The target is a GNAT family N-acetyltransferase from Bacteroidota. Its binding site spans helices, strands and loops, mixing aromatic and aliphatic surfaces with charged side chains.

Target sequence: MKIIEVKKEEISVIKKLAYTIWPDTYKEILSVEQIEYMLNLFYNEEALLKQMKKQNFLLLEEKDQFIGFASYEINSKIKKTKLHKIYILPNLQGRGLGRFLLNEIIKRAQEANNLHLFLNVNKYNNALHFYKKIGFQVIADEVIPIGNNYVMDDFVLEKKID

Starting design, a 71-residue minibinder with three helices and a C-terminal tail: MDERARAERIDAFFAELLGLIRGSPTREEAREVYEEAQRLAARQLGLSPEEFERAYQQFLVDNGRDPPTGY

Structure prediction before any mutation:
Amino acid sequence: MKIIEVKKEEISVIKKLAYTIWPDTYKEILSVEQIEYMLNLFYNEEALLKQMKKQNFLLLEEKDQFIGFASYEINSKIKKTKLHKIYILPNLQGRGLGRFLLNEIIKRAQEANNLHLFLNVNKYNNALHFYKKIGFQVIADEVIPIGNNYVMDDFVLEKKID
Amino acid sequence: MDERARAERIDAFFAELLGLIRGSPTREEAREVYEEAQRLAARQLGLSPEEFERAYQQFLVDNGRDPPTGY
């Protein structure tokens, strides 16, 4: 397994992975229409390039295949890293790959002297249980309108990484 | 209003809006803040509803507001 720092030339890989993963991840939470809306809004190549200005993107590779991606932002708040994205191909979930990628991000945040890692997760996403189990705590509710009368209805989770 | 000044005011407007939305823990409160902001943007900045939504969407992309997942 290999973690690769993403360059702009690899943005299409991120988009392809997101379009493969999101329908499975959100099928029980969001309508097909909202899934397509959010993918078009956040995962078009222009949008991803803008996000790369502040976020570090990582690809997870196994046996010459890209199988997942993540992005994070060191000092998104004072001494706090934001985990923006972490996704693994559905057929490869349950093998500890998300934890592997998350542990690398924690290490990088620690090396940058950040004391906390925080993230937003949809209130109804099964991943909420996973994050709580590994030491994240719910610190807030956050409802963000995203246009077209859609919202992101999230918990904000935080973990000490000192 | 010239284009440069308008762009700067639009950016400041959305920075304040996001702060207000984060203080709105329910769907109803967030929706009310969003709708009032849309009306204010029309009056103060001359933004049509379509222009408002597009500009707000751009602001959200710059802040990376998609939910994470993993395990």

Nothing here has been assayed; every structure and every effect on binding is a model's prediction. Each candidate is made from and compared with the current lead, initially the starting design, and its changes carry forward only if it takes the lead.

## Candidate 1

Q: What would you expect if E53V+Y56G were applied to the binder's third helix?

A: Expect weaker predicted binding. In the lead, E53 and Y56 hydrogen-bond to the target backbone at N148 and P145, and the ring rests against target P145 and I146. Neither replacement can supply those side-chain bonds, a plausible cost, but the candidate cannot be placed reliably enough to inspect.

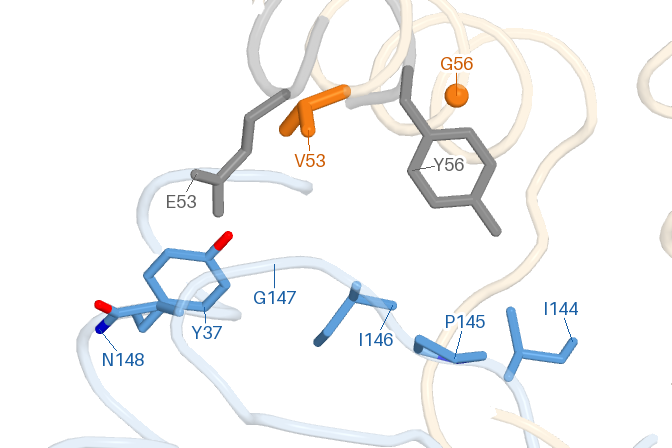
Y56G+E53V near target P145, I146 and N148, with old side chains gray, new ones orange and target residues blue. The close-ups each come from a single predicted structure, whose polar contacts are dashed; a bond that most other predictions lack is treated as absent in the text.

## Candidate 2

Q: Is Y56L+P68E affinity-enhancing, affinity-reducing or neutral?

A: Affinity-reducing, by prediction. Leucine loses the hydrogen bond to target P145 and only grazes it. In the tail, glutamate bonds to the backbone of target N122 but brings negative charge close to target D154. Either change could be responsible.

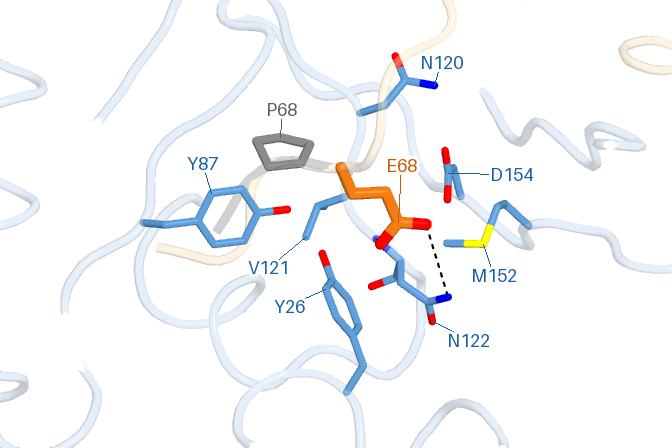
P68E beside target Y87, N122 and D154.

## Candidate 3

Q: What happens when the binder's tail carries D66M+T69V?

A: Predicted binding deteriorates. Methionine gives up D66's salt bridge to target K85 and its packing against target F42. Valine still meets target I86, but the backbone hydrogen bond to target Y131 disappears. Losing these polar links may explain the decline.

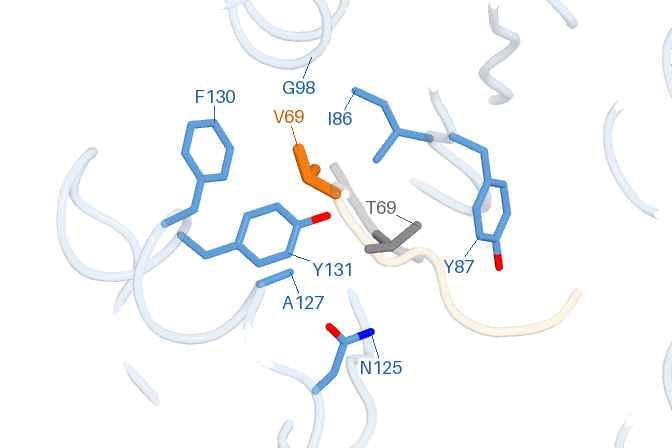
T69V among target I86, Y87 and Y131.

## Candidate 4

Q: Does T26I+G70F disrupt association with the target?

A: Yes, association is predicted to weaken. Binder loop position 26 only brushes target V143, before and after. In the tail, phenylalanine gains packing against target I86 and F130, but glycine's backbone bond to target Y131 is lost. Added bulk may not repay a disturbed backbone.

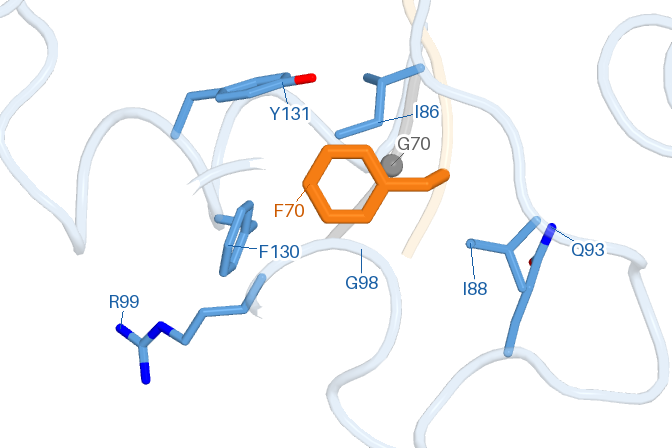
G70F near target I86, G98, F130 and Y131.

## Candidate 5

Q: Suppose I21L+T69P were introduced. What would happen to binding?

A: The model expects it to weaken. Leucine in the first helix still touches target P145, and proline preserves threonine's tail contacts. Binder P67 loses its packing against target W22, but otherwise the contacts explain little.

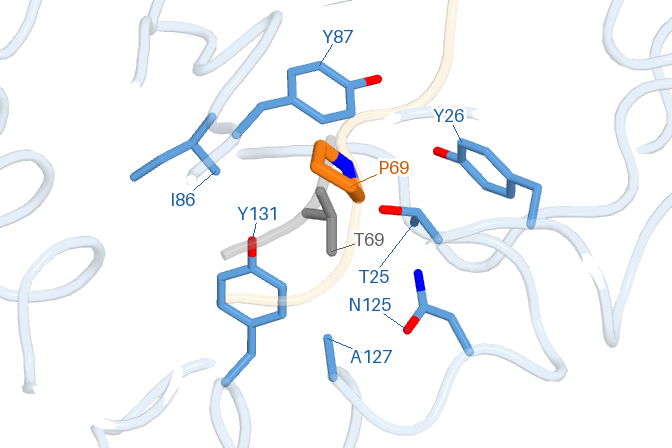
T69P beside target I86, Y87 and Y131.

## Candidate 6

Q: What would you expect from P25K+Q58D?

A: Expect stronger predicted binding; this becomes the current lead. The loop lysine only skims target D141 and V143, while the third helix loses Q58's hydrogen bond to target K50. Binder R27 also loses its salt bridge. The benefit may be indirect, since the backbones of binder S24, D62 and G64 gain bonds to target V143, K54 and K82, respectively.

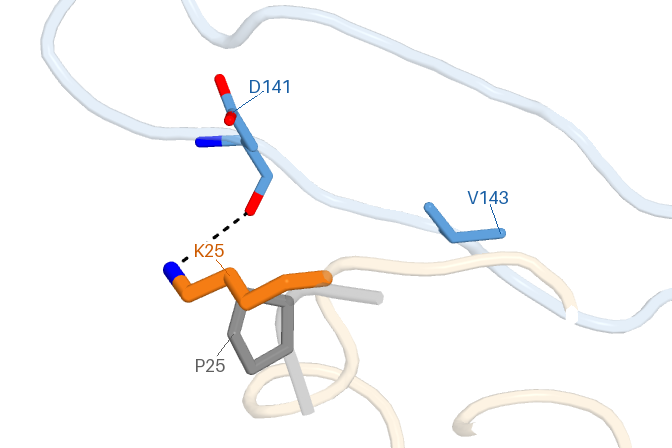
P25K near target D141 and V143.

## Candidate 7

Q: How would you classify R27P+V61I: affinity-enhancing, affinity-reducing or neutral?

A: Affinity-enhancing in the model, so both changes join the lead. Proline in the second helix keeps contact with target V151. Isoleucine in the third meets target F42, A47 and K50 as valine does, perhaps filling the space better. Binder R31 gains contacts with target N149 and V151, while binder S24 loses its backbone bond. Neither change can be credited alone.

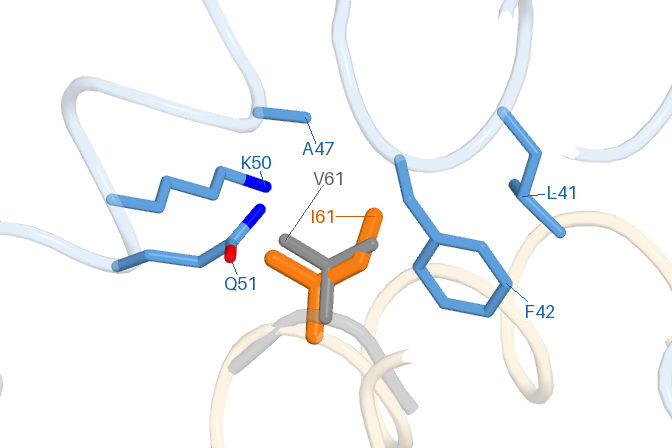
V61I beside target F42, A47 and K50.

## Candidate 8

Q: What happens when the binder carries Y56L+T69Y?

A: Binding is predicted to deteriorate. Leucine again forfeits the bond to target P145. In the current lead, T69 hydrogen-bonds to target N120 and Y131; tyrosine bonds to target I86 and Q93 instead, suggesting that the large ring reseats the tail.

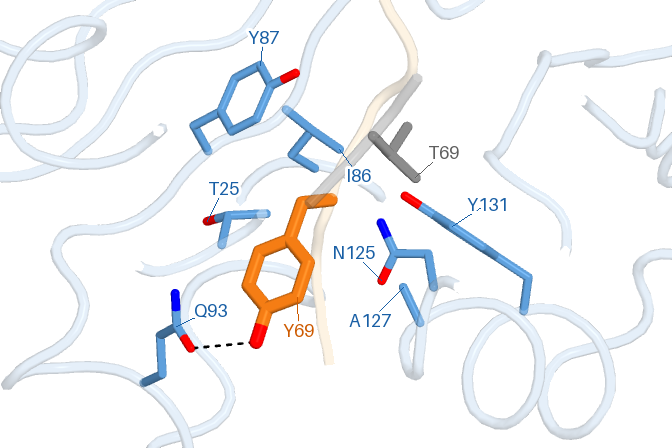
T69Y near target T25, I86, Y87 and Q93, with the old binder laid onto the new pose.

## Candidate 9

Q: Does D66E+Y71N disrupt association with the target?

A: No, predicted association is about the same, and the lead stays. Glutamate preserves the salt bridge to target K85. At the tail's tip, asparagine keeps the backbone pairing with target I86 and trades packing against target G98 and F130 for bonds to target T25 and I88, possibly an even exchange.

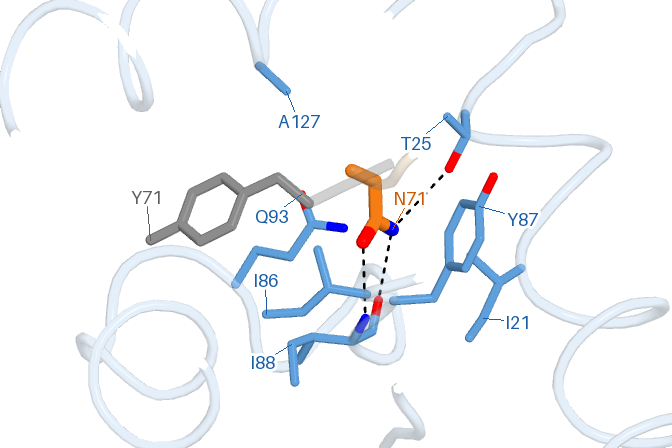
Y71N among target T25, I86, Y87 and I88.

## Candidate 10

Q: Suppose P67R+Y71F were introduced into the tail. How would binding respond?

A: Little change is predicted, so neither is kept. Arginine gives up proline's packing against target W22 and F42 but forms a salt bridge with target D154. Phenylalanine stays against target G98 and F130, losing backbone bonds while adding packing. Gains and losses may cancel.

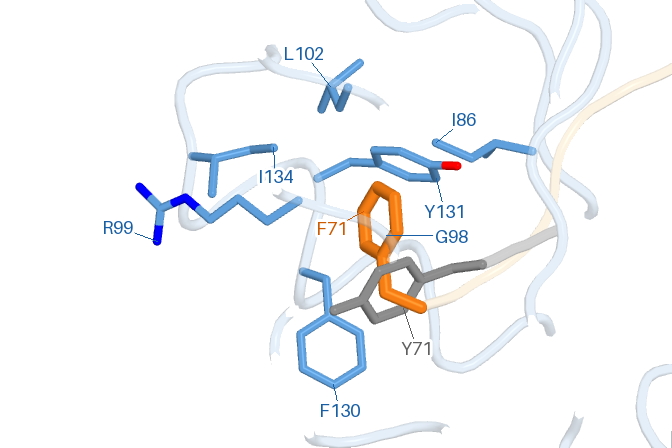
Y71F near target I86, G98, F130 and Y131.

## Candidate 11

Q: What would you expect if E53S+L60P were applied to the third helix?

A: Expect much weaker predicted binding. Position 53 hardly engages the target either way, whereas proline loses leucine's contact with target I146. The pose shifts, and hydrogen bonds to target Y37 and K82 vanish. Proline lacks the backbone NH that a helix needs mid-course, so distortion is a plausible cause.

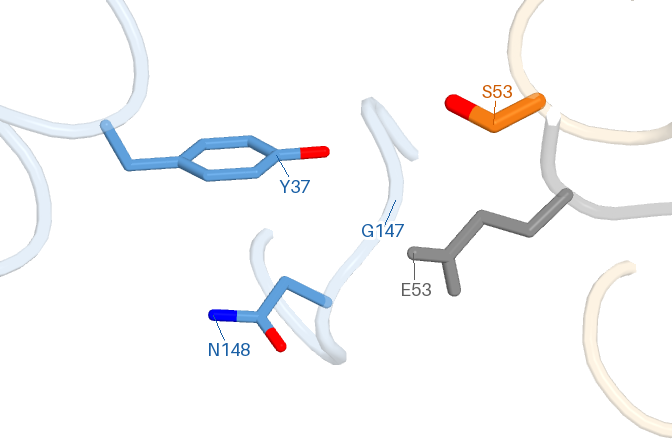
E53S near target Y37, G147 and N148.

## Candidate 12

Q: Is D62W+T69S affinity-enhancing, affinity-reducing or neutral?

A: Neutral, by prediction, leaving the lead in place. Tryptophan in the third helix lies against target K50 and K53. Serine loses packing against target L83 but keeps the backbone pairing with target N120 and the bond to target Y131, suggesting that a small hydroxyl side chain suffices.

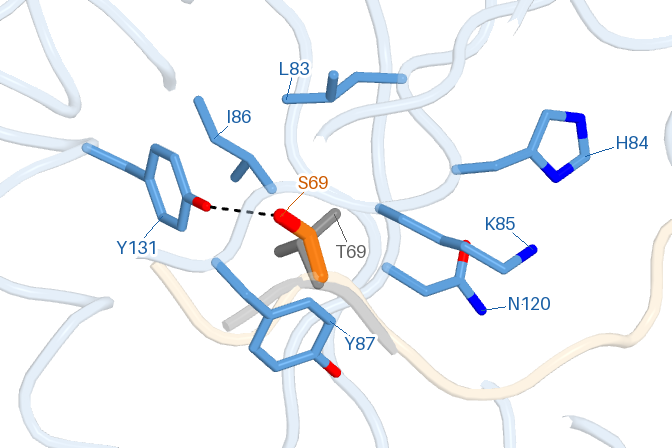
T69S beside target L83, N120 and Y131.

## Candidate 13

Q: What happens when the binder carries R31N+Q57Y?

A: Predicted binding improves, making this the current lead. Asparagine in the second helix retains the bond to target N149's backbone. In the third, tyrosine trades glutamine's bonds to target Y37 and I146 for one to target L41's backbone, and packs against target L41 and F42. A ring plausibly suits that hydrophobic patch, though its effect is not isolated. Binder D62 also takes over D58's salt bridge to target K50.

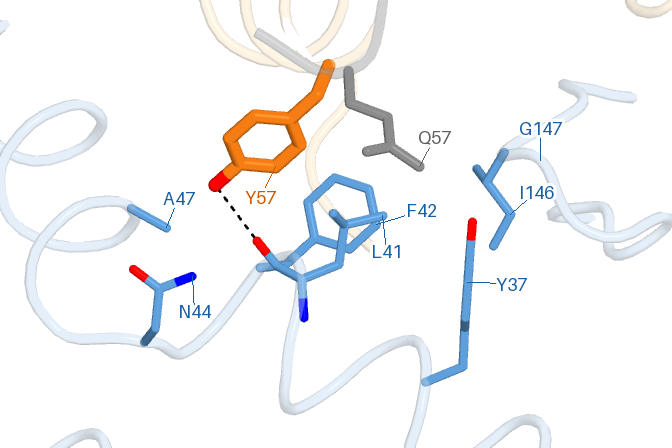
Q57Y among target Y37, L41 and F42.

## Candidate 14

Q: Does P27I+P68Y disrupt association with the target?

A: Yes, modelled association weakens. Isoleucine in the second helix keeps contact with target V151 but loses V143. Tyrosine reaches more of the target, including W22, Y26 and M38, so the contacts alone explain little. The two prolines may help by holding the backbone in shape.

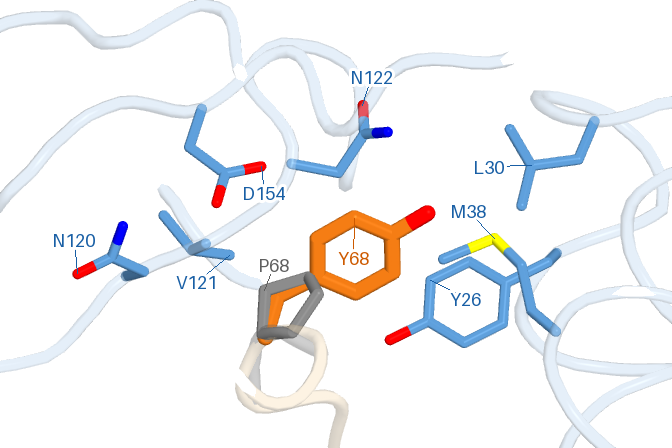
P68Y near target Y26, M38, V121 and D154.

## Candidate 15

Q: Suppose A30S+Y71F were introduced. What would happen to binding?

A: It is predicted to weaken sharply. Serine in the second helix loses alanine's contact with target P145, while phenylalanine retains tyrosine's main contacts. Y71F also appears in a neutral pair, which casts suspicion on serine's hydroxyl beside a nonpolar surface, although that pair has a different partner change and lead.

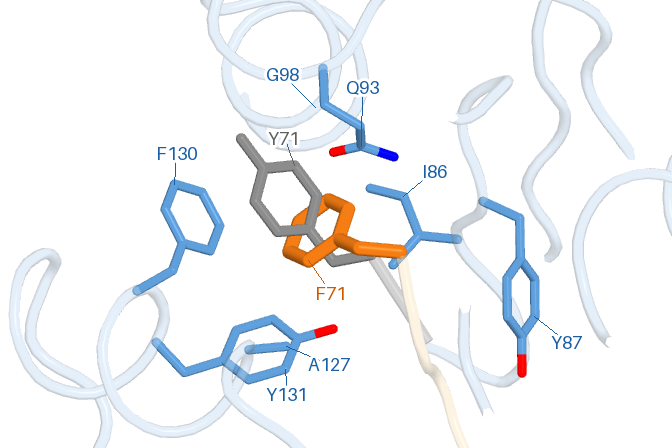
Y71F among target I86, G98, A127 and F130.

## Candidate 16

Q: What would you expect from D62Q+G70W?

A: Expect a large fall in predicted binding. Glutamine removes the third helix's D62 salt bridge to target K50, although binder D58 picks one up. Tryptophan touches target A127 but loses glycine's backbone bonds to target I86, Y87 and N125. The tail probably cannot seat such bulk here.

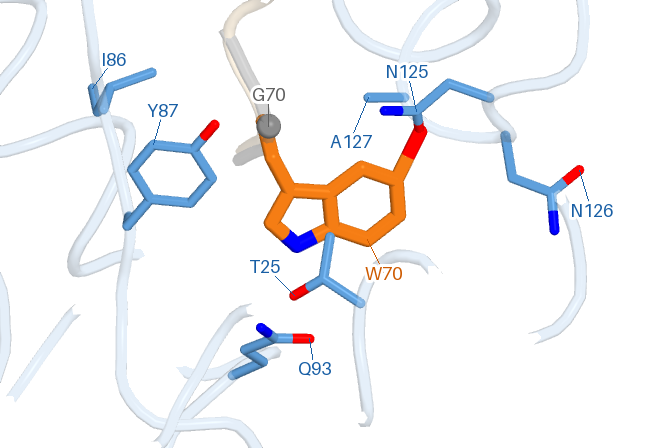
G70W near target I86, Y87, N125 and A127.

## Candidate 17

Q: How would you classify G70L+Y71D: affinity-enhancing, affinity-reducing or neutral?

A: Strongly affinity-reducing in the model. Both tail residues lose stable contact with the target, including backbone pairing with I86 and ring packing against G98, A127 and F130. Bulk in place of glycine and charge in place of a ring likely dislodge the tip.

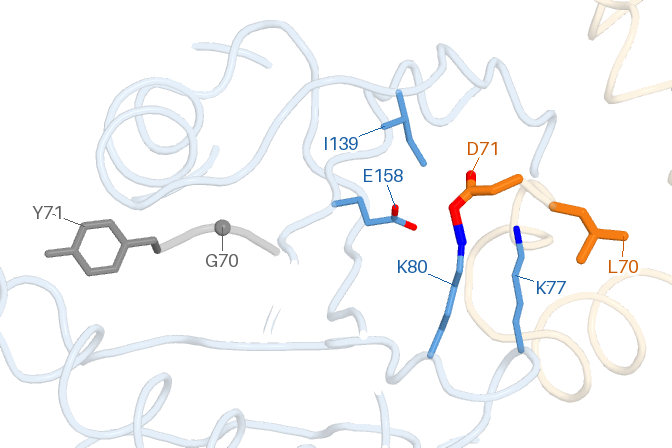
G70L+Y71D with target K77, K80, I139 and E158, the old binder laid onto the new pose.

## What the target wants

The best design is candidate 13, which carries P25K+R27P+R31N+Q57Y+Q58D+V61I and is predicted to bind far better than the start.

Final sequence: MDERARAERIDAFFAELLGLIRGSKTPEEANEVYEEAQRLAARQLGLSPEEFERAYYDFLIDNGRDPPTGY

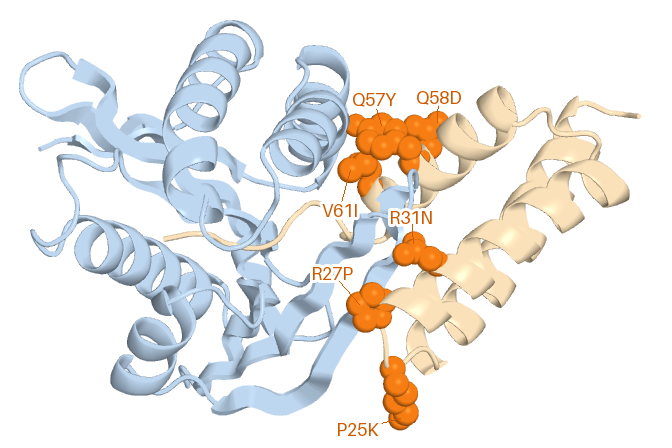
The final complex, with the target pale blue, the binder pale orange and side chains that differ from the start as orange spheres.

Because changes come in pairs, preferences at single positions are inferences. The predictions favor nonpolar cover for the target's V143 to V151 stretch, supplied by binder I21, P27, A30 and Y34, with binder N31 and Y56 bonding to its backbone. Around target F42, they favor an aromatic at binder position 57 and a branched aliphatic at 61, with an acid nearby for target K50.

In the binder's tail, they favor an acid at 66 for target K85, proline at 68, a small hydroxyl side chain at 69 and glycine at 70. Positions 67 and 71 appear more tolerant.

The predictions argue against proline within the third helix, losing the tyrosine at 56, polarity at 30, bulk at 69 or 70, and possibly an acid at 68 or 71. Extra side-chain contact seldom appears to repay the loss of the tail's backbone hydrogen bonds.